# Editing a nanobody against a Penicillium DUF124 domain-containing protein

The target sequence: MPQGTGTLTSDKGRVLGQFEVEGAQYIFVGNLTGFGQSFSIPNADVTYDAADQLHKESEGFEELPMEKDQIELRLKNGVAITGGFDMPFSDSEVKKGTIVGGGGKWLKL

The starting nanobody, numbered sequentially like the target: QVQLVESGGGLVQAEGSLRLSCLVSGDTISNRVMGWYRQAPGKQREFVARIGSGGYTNYADSVRGRFTISKDNSKKTLYLQMGSLQPEDTAVYYCRLLSARYYWGQGTQVTVSS

Co-folded model of the target and the binder:
């Protein structure tokens, strides 16, 4: 079953995630570009085809539109991190046309 | 090949209810992240609801308390129960299966008359 669950936070674009994947703990460390506000996702999912995609080499995100209620971070190798914000943003906080990018890498504990 | 087919749209009076269905073929939906999006004429596609692998749900503020997302893993079907519908809910509704690959349905039209 190619999914994991955990949390994702951003501190002004510095992204930290912690997920349980196939019985092991993984840390995601990355950065966002295009959107610098902090957020918390208490119920995040990571989806993948194979667990070896959650690797220590940096992967870039696909550049995707930012949404007010939830985030999708899709790594170029096919891994996706998604979840709903604990505090959704207002229209003034997420301008129409905001594009989110960046990237990150994984550490298996 | 994964395919998503939405159904259940139509014309409904304000304050009415509809249930949308999304049948998934070519993949399981157990522990998959799925969601609904909508697009009104002249507007960008917007998030409506998601259901995560652990069953946690998230809703756009505009539909919270009125819409309920659910799924039936054995029928490979995602649902959106829409209540207290308003003309502002008029849109094409799209089902989405989130996986390592990006999958959308073709959409089903919902029209809410005043």
């Amino acid at each position: 079953m190619p999914q994991g669950t955990g949390t994702l936070t951003s501190d002004k674009g510095r992204v930290l995630g912690q997920f349980e994947v196939e019985g092991a703990q993984y840390i995601f460390v990355g950065n966002l570009t295009g959107f610098g506000q902090s957020f918390s996702i208490p119920n995040a999912d990571v989806t993948y085809d194979a667990a070896d995609q959650l690797h220590k080499e940096s992967e870039g995100f696909e550049e995707l539109p930012m949404e007010k209620d939830q985030i999708e971070l899709r790594l170029k190798n096919g891994v996706a991190i998604t979840g709903g914000f604990d505090m959704p943003f207002s229209d003034s906080e997420v301008k129409k046309g905001t594009i989110v990018g960046g990237g990150g890498k994984w550490l298996k504990l | 090949q994964v395919q998503l087919v939405e159904s259940g749209g139509g014309l409904v009076q304000a304050e009415g209810s509809l249930r949308l269905s999304c049948l998934v073929s070519g993949d399981t939906i157990s522990n998959r992240v799925m969601g609904w999006y909508r697009q009104a004429p002249g507007k960008q596609r917007e998030f409506v609801a998601r259901i995560g692998s652990g069953g946690y749900t998230n809703y756009a503020d505009s539909v919270r308390g009125r819409f309920t997302i659910s799924k039936d893993n054995s029928k490979k079907t995602l649902y959106l129960q829409m209540g207290s519908l308003q003309p502002e809910d008029t849109a094409v509704y799209y089902c989405r299966l989130l996986s390592a690959r990006y999958y959308w349905g073709q959409g089903t039209q919902v029209t809410v008359s005043s």

Every structure and binding outcome here comes from computational prediction, and none has been measured.

## p.Ser99Glu

With p.Ser99Glu in CDR3, predicted affinity falls sharply. In the parent sequence, the best design so far, Ser99 makes a backbone hydrogen bond to target Arg74. Glutamate might seem a natural partner for arginine, but the variant cannot be placed reliably, perhaps because the longer side chain does not fit.

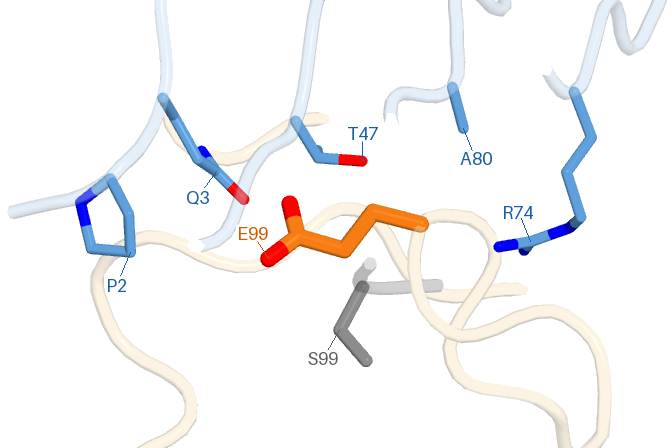
p.Ser99Glu overlaid on the parent pose near target Gln3, Thr47 and Arg74, with the old side chain gray, the new one orange and target residues blue. Each close-up shows one of several predicted models, with close polar atoms joined by dashes; the text goes by what most predictions agree on, which may be fewer bonds.

## p.Val33Asn

The CDR1 edit p.Val33Asn is expected to reduce affinity. Val33 rests against target Asp45, and with asparagine there is no dependable binding mode. The two side chains are similar in size, so the position may prefer a nonpolar surface.

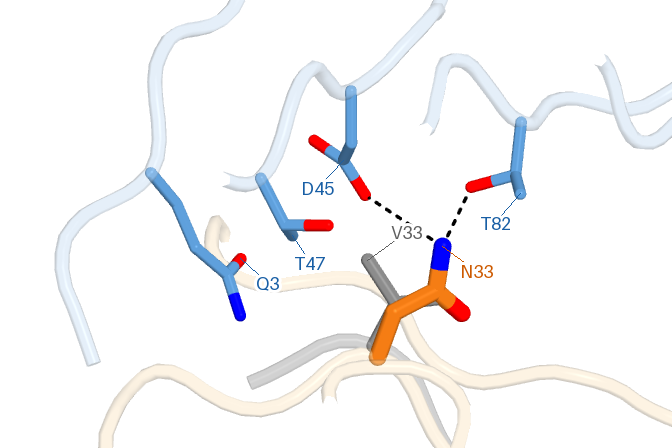
p.Val33Asn beside target Gln3, Asp45, Thr47 and Thr82.

## p.Arg50Tyr, p.Gly54Leu and p.Tyr102Pro

Together, p.Arg50Tyr, p.Gly54Leu and p.Tyr102Pro bring a large fall in predicted affinity. In CDR2, Arg50 forms a salt bridge with target Asp45 and a hydrogen bond with target Thr82, while Gly54 grazes that aspartate. In CDR3, Tyr102 lies against target Arg74. No convincing complex emerges. Losing the salt bridge is a plausible cause, but the edits cannot be separated.

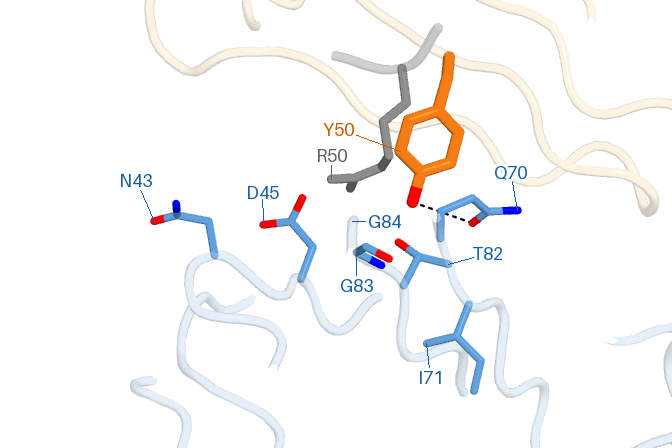
p.Arg50Tyr among target Asp45, Thr82 and Gly83.

## p.Gly52His

Predicted affinity falls steeply with p.Gly52His. This CDR2 glycine only brushes target Asp45, and the variant has no clear docking position. Glycine lacks a side chain, so its light contact may conceal a space too tight for a ring.

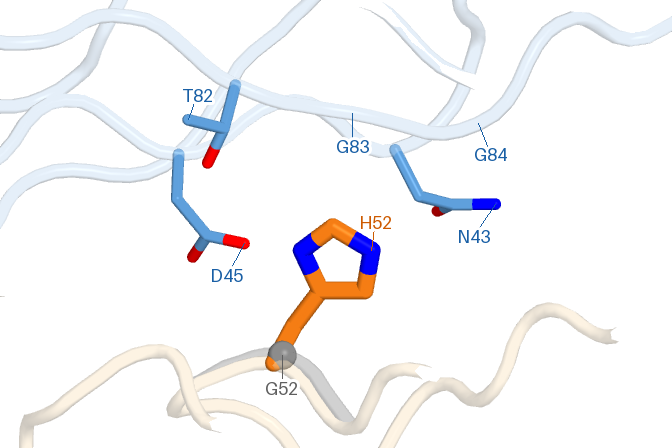
p.Gly52His overlaid on the parent pose near target Asn43, Asp45 and Thr82.

## p.Leu98Val

The CDR3 edit p.Leu98Val is expected to enhance affinity, and it joins the parent sequence. Leu98 presses against target Thr82, whereas valine makes light contact with target Thr47, Arg74, Ala80 and Thr82. The shorter side chain may let the loop settle more comfortably over these strands.

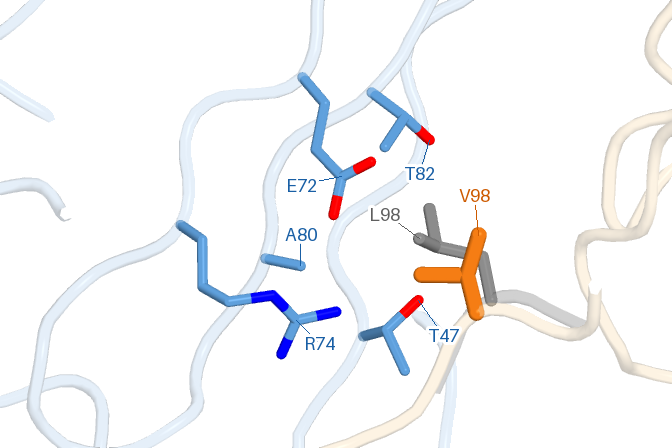
p.Leu98Val facing target Thr47, Arg74, Ala80 and Thr82.

## p.Tyr59Phe

Predicted affinity is essentially unchanged by p.Tyr59Phe, so the parent sequence keeps tyrosine. Either ring at this CDR2 position only skims target Asp69, suggesting that the hydroxyl matters little. Binder Arg64 gains a salt bridge to the same aspartate, without evident net benefit.

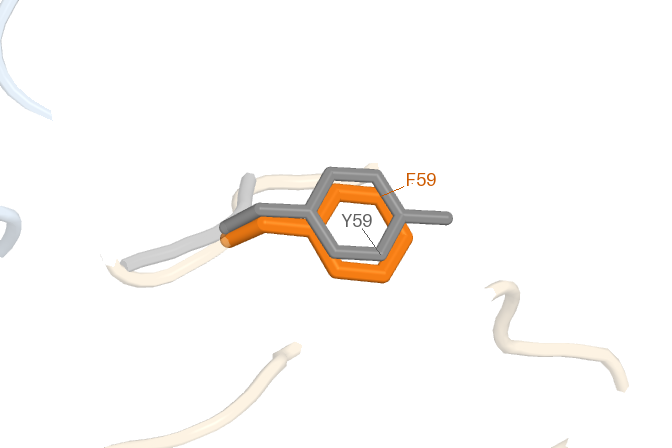
p.Tyr59Phe, with no target residue near enough to draw.

## p.Ala100Ser

With p.Ala100Ser in CDR3, predicted affinity rises, and the edit is carried forward. Serine keeps alanine's backbone hydrogen bond to target Arg74, adds a hydrogen bond to target Asp49 and nestles against target Gly78. Its hydroxyl appears to give the carboxylate a partner while adding little bulk.

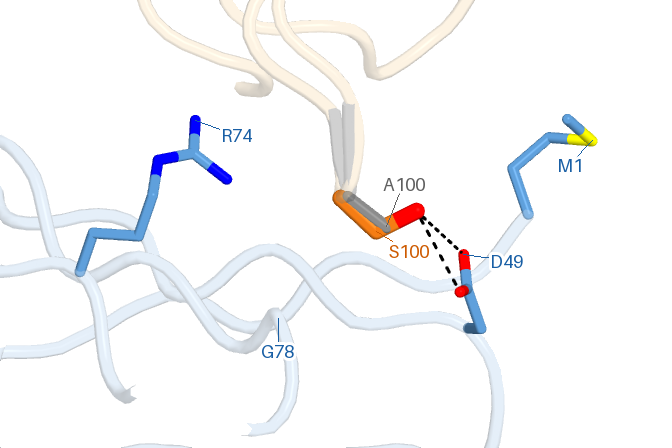
p.Ala100Ser beside target Asp49, Arg74 and Gly78.

## p.Ser100Arg

At the same position, p.Ser100Arg is expected to reduce affinity greatly. Arginine retains the backbone bond to target Arg74 and forms a salt bridge with target Asp49, but loses the contact with target Gly78. Its bulk, or its charge so near the target's arginine, may outweigh the new pairing.

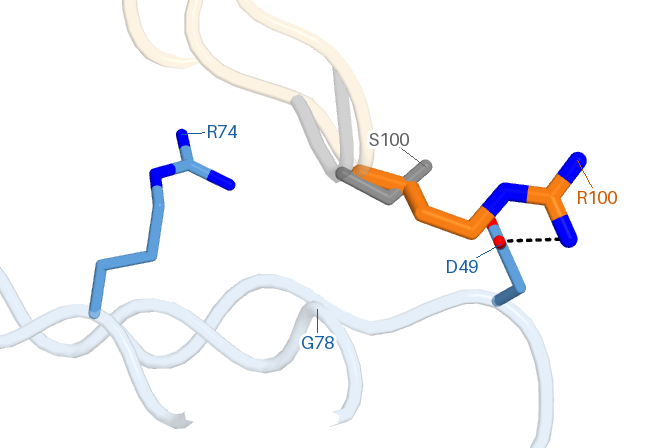
p.Ser100Arg with target Asp49, Arg74 and Gly78.

## p.Arg96Asp

The CDR3 charge reversal p.Arg96Asp makes predicted affinity fall sharply. Arg96 forms a salt bridge with target Glu72, although it also sits near the target's positive Arg74. The variant finds no reliable placement, suggesting that pairing with the glutamate matters more than relieving repulsion between the arginines.

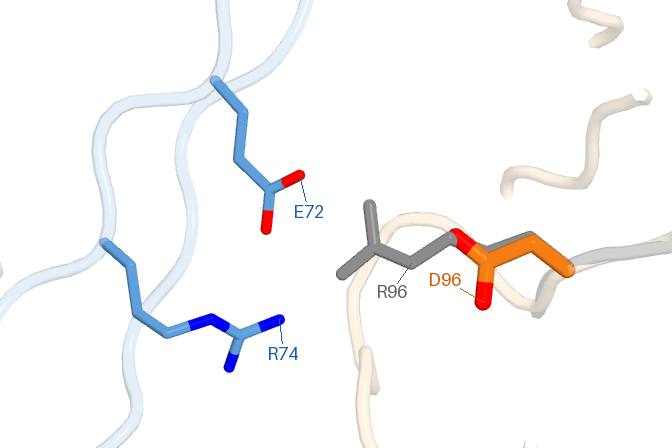
p.Arg96Asp overlaid on the parent pose beside target Glu72 and Arg74.

## p.Arg32Trp, p.Tyr59His and p.Ser99His

Combining p.Arg32Trp, p.Tyr59His and p.Ser99His is expected to reduce affinity severely. In the parent sequence, CDR1's Arg32 leans on target Met1, Tyr59 skims target Asp69, and Ser99 has its backbone bond to target Arg74. The variant's contacts are uncertain. The result echoes the earlier enlargement of Ser99, but does not isolate that edit.

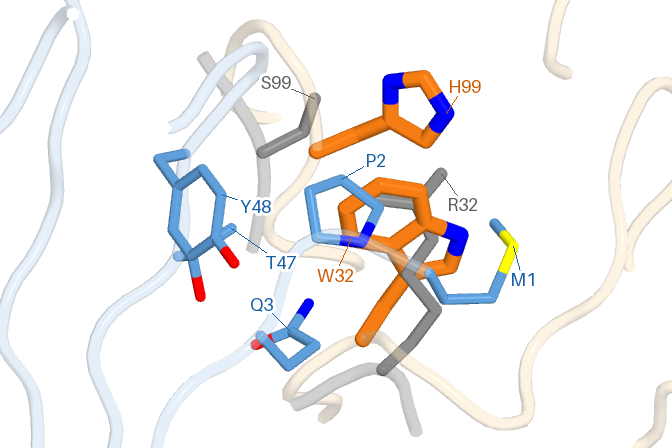
p.Ser99His and p.Arg32Trp overlaid on the parent pose near target Met1, Gln3 and Thr47.

## p.Gly52Arg

For p.Gly52Arg, predicted affinity falls a long way. Glycine's faint contact with target Asp45 gives way to a poorly defined complex, even though arginine could in principle pair with that aspartate. Taken with the histidine variant, this points to a lack of room.

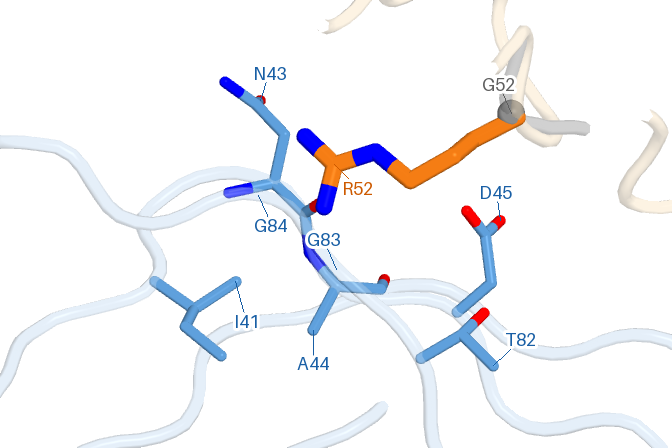
p.Gly52Arg overlaid on the parent pose among target Asn43, Asp45 and Thr82.

## p.Ser53Met

A large fall in predicted affinity follows p.Ser53Met in CDR2. Ser53 touches target Gln3 and holds target Asp45 through both backbone and side-chain hydrogen bonds. The variant has no trustworthy pose, plausibly because methionine is longer and lacks the hydroxyl.

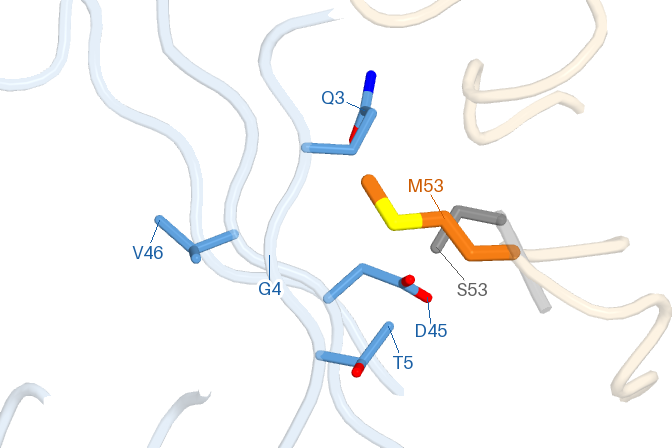
p.Ser53Met overlaid on the parent pose near target Gln3, Thr5 and Asp45.

## p.Tyr56Phe, p.Val98Gln and p.Tyr102Asp

The variant carrying p.Tyr56Phe, p.Val98Gln and p.Tyr102Asp is expected to reduce affinity markedly. In the current parent sequence, CDR2's Tyr56 hydrogen-bonds to target Asn43, Val98 sits lightly on the strands, and Tyr102 hydrogen-bonds to target Glu62 and Arg74. The edits remove both hydroxyls and make position 98 longer and polar. With no clear bound arrangement, any of them could be responsible.

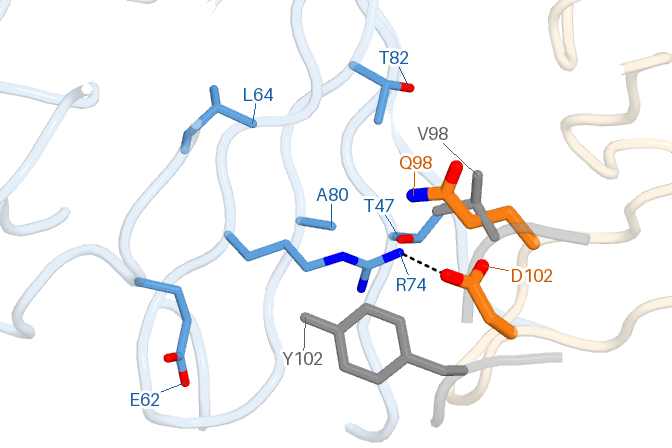
p.Val98Gln and p.Tyr102Asp with target Thr47, Glu62, Arg74 and Thr82.

## p.Asn58Pro

Predicted affinity falls heavily with p.Asn58Pro. Asn58 in CDR2 lies against target Gly84, and the variant cannot be docked with confidence. Proline restricts the backbone and removes its amide hydrogen, so it may distort this part of the nanobody.

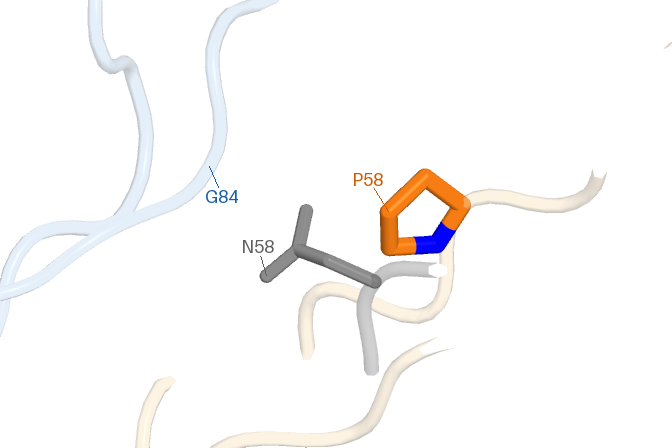
p.Asn58Pro next to target Gly84.

## p.Tyr56Phe, p.Arg96Leu and p.Ser100Trp

When p.Tyr56Phe, p.Arg96Leu and p.Ser100Trp come together, predicted affinity falls sharply. They remove the groups that bond to target Asn43, Glu72 and Asp49, respectively, and no credible complex remains. This fits the single edits at binder positions 96 and 100, though each edit's share is unknown.

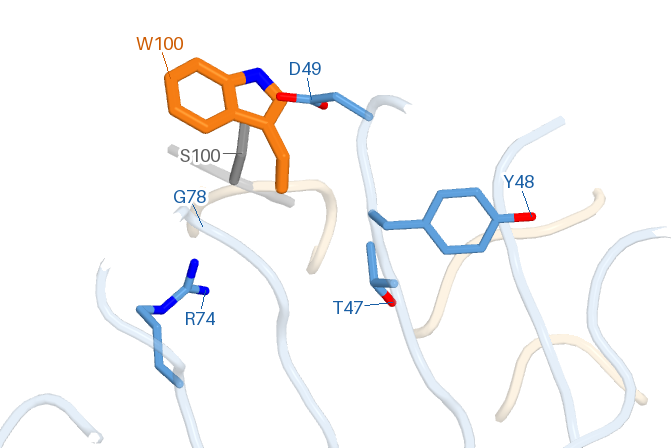
p.Ser100Trp overlaid on the parent pose near target Asp49, Arg74 and Gly78.

## p.Ser53Asn

The edit p.Ser53Asn is expected to reduce affinity substantially. Asparagine hydrogen-bonds to target Gln3, touches target Thr5 and keeps the backbone bond to target Asp45, but loses serine's side-chain bond to that aspartate. Farther away, binder Ser100 leaves target Gly78, and binder Tyr102 loses its hydrogen bonds to target Glu62 and Arg74. A little extra length here may shift the whole nanobody.

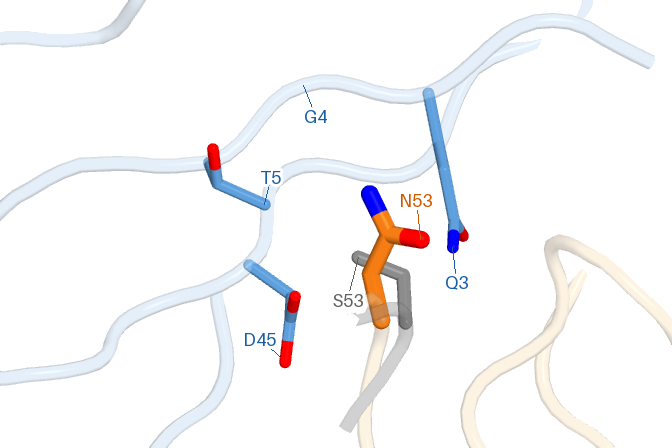
p.Ser53Asn beside target Gln3, Thr5 and Asp45.

## p.Arg32Trp, p.Gly54Asn and p.Arg101Gln

With p.Arg32Trp, p.Gly54Asn and p.Arg101Gln, predicted affinity rises, and all three are kept. Trp32 rests on target Met1, as arginine did. Asn54 grazes target Thr5, where glycine had no consistent contact, and CDR3's Gln101 stays in faint contact with target Arg74. Binder Asn31 loses its backbone hydrogen bond to target Gln3.

These contacts do not readily explain the gain. A broad ring against methionine, or less positive charge near the target's arginine, could help, but no variant isolates either effect.

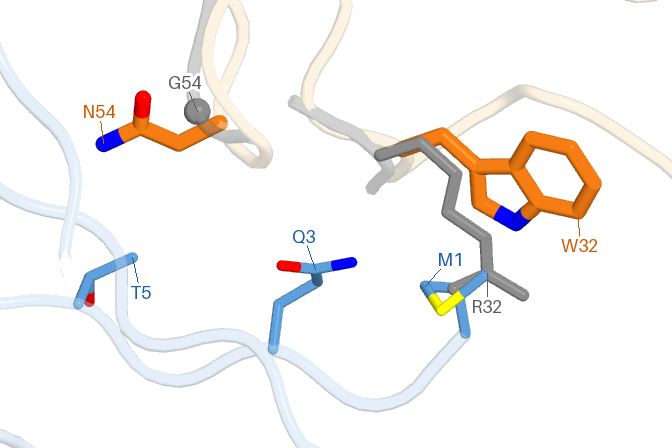
p.Arg32Trp and p.Gly54Asn with target Met1, Gln3 and Thr5.

## What the predictions favor

The best design combines p.Arg32Trp, p.Gly54Asn, p.Leu98Val, p.Ala100Ser and p.Arg101Gln. Its predicted affinity is far above that of the starting nanobody, with moderate confidence in the modelled interface.

Its sequence: QVQLVESGGGLVQAEGSLRLSCLVSGDTISNWVMGWYRQAPGKQREFVARIGSNGYTNYADSVRGRFTISKDNSKKTLYLQMGSLQPEDTAVYYCRLVSSQYYWGQGTQVTVSS

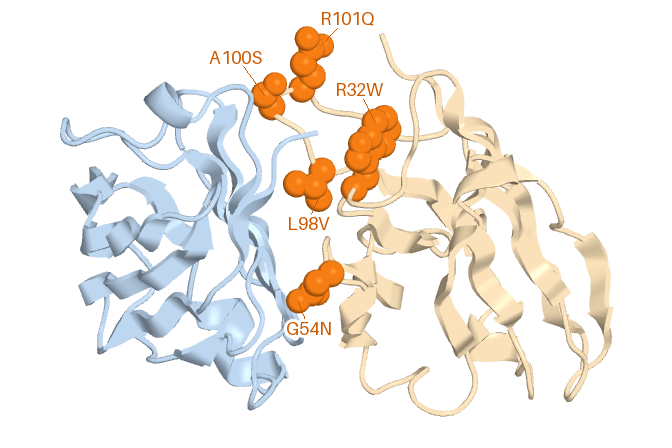
The whole final complex, with the target pale blue, the binder pale orange and side chains that differ from the start as orange spheres.

The predictions favor a binder that meets the target's acidic residues with partners of suitable length. Binder Arg50 and Arg96 supply salt bridges to target Asp45 and Glu72. Small hydroxyl side chains at binder Ser53 and Ser100 bond to target Asp45 and Asp49, while binder Tyr102 reaches target Glu62 and Arg74. Support for Arg50 and Tyr102 is less direct, since they change only alongside other edits.

Between these polar contacts, compact valines suit binder positions 33 and 98, with glycine at 52 and serine at 99. Framework Tyr37 and Phe47 meet target Gln70 but remain untested, and binder Trp32, Asn54 and Gln101 are favored only as a set.

The changes to avoid in the binder are larger side chains at 52, 53, 99 and 100, a negative charge at 96, asparagine at 33 and proline at 58. On this surface, a complementary charge appears unlikely to improve predicted affinity unless its side chain also fits.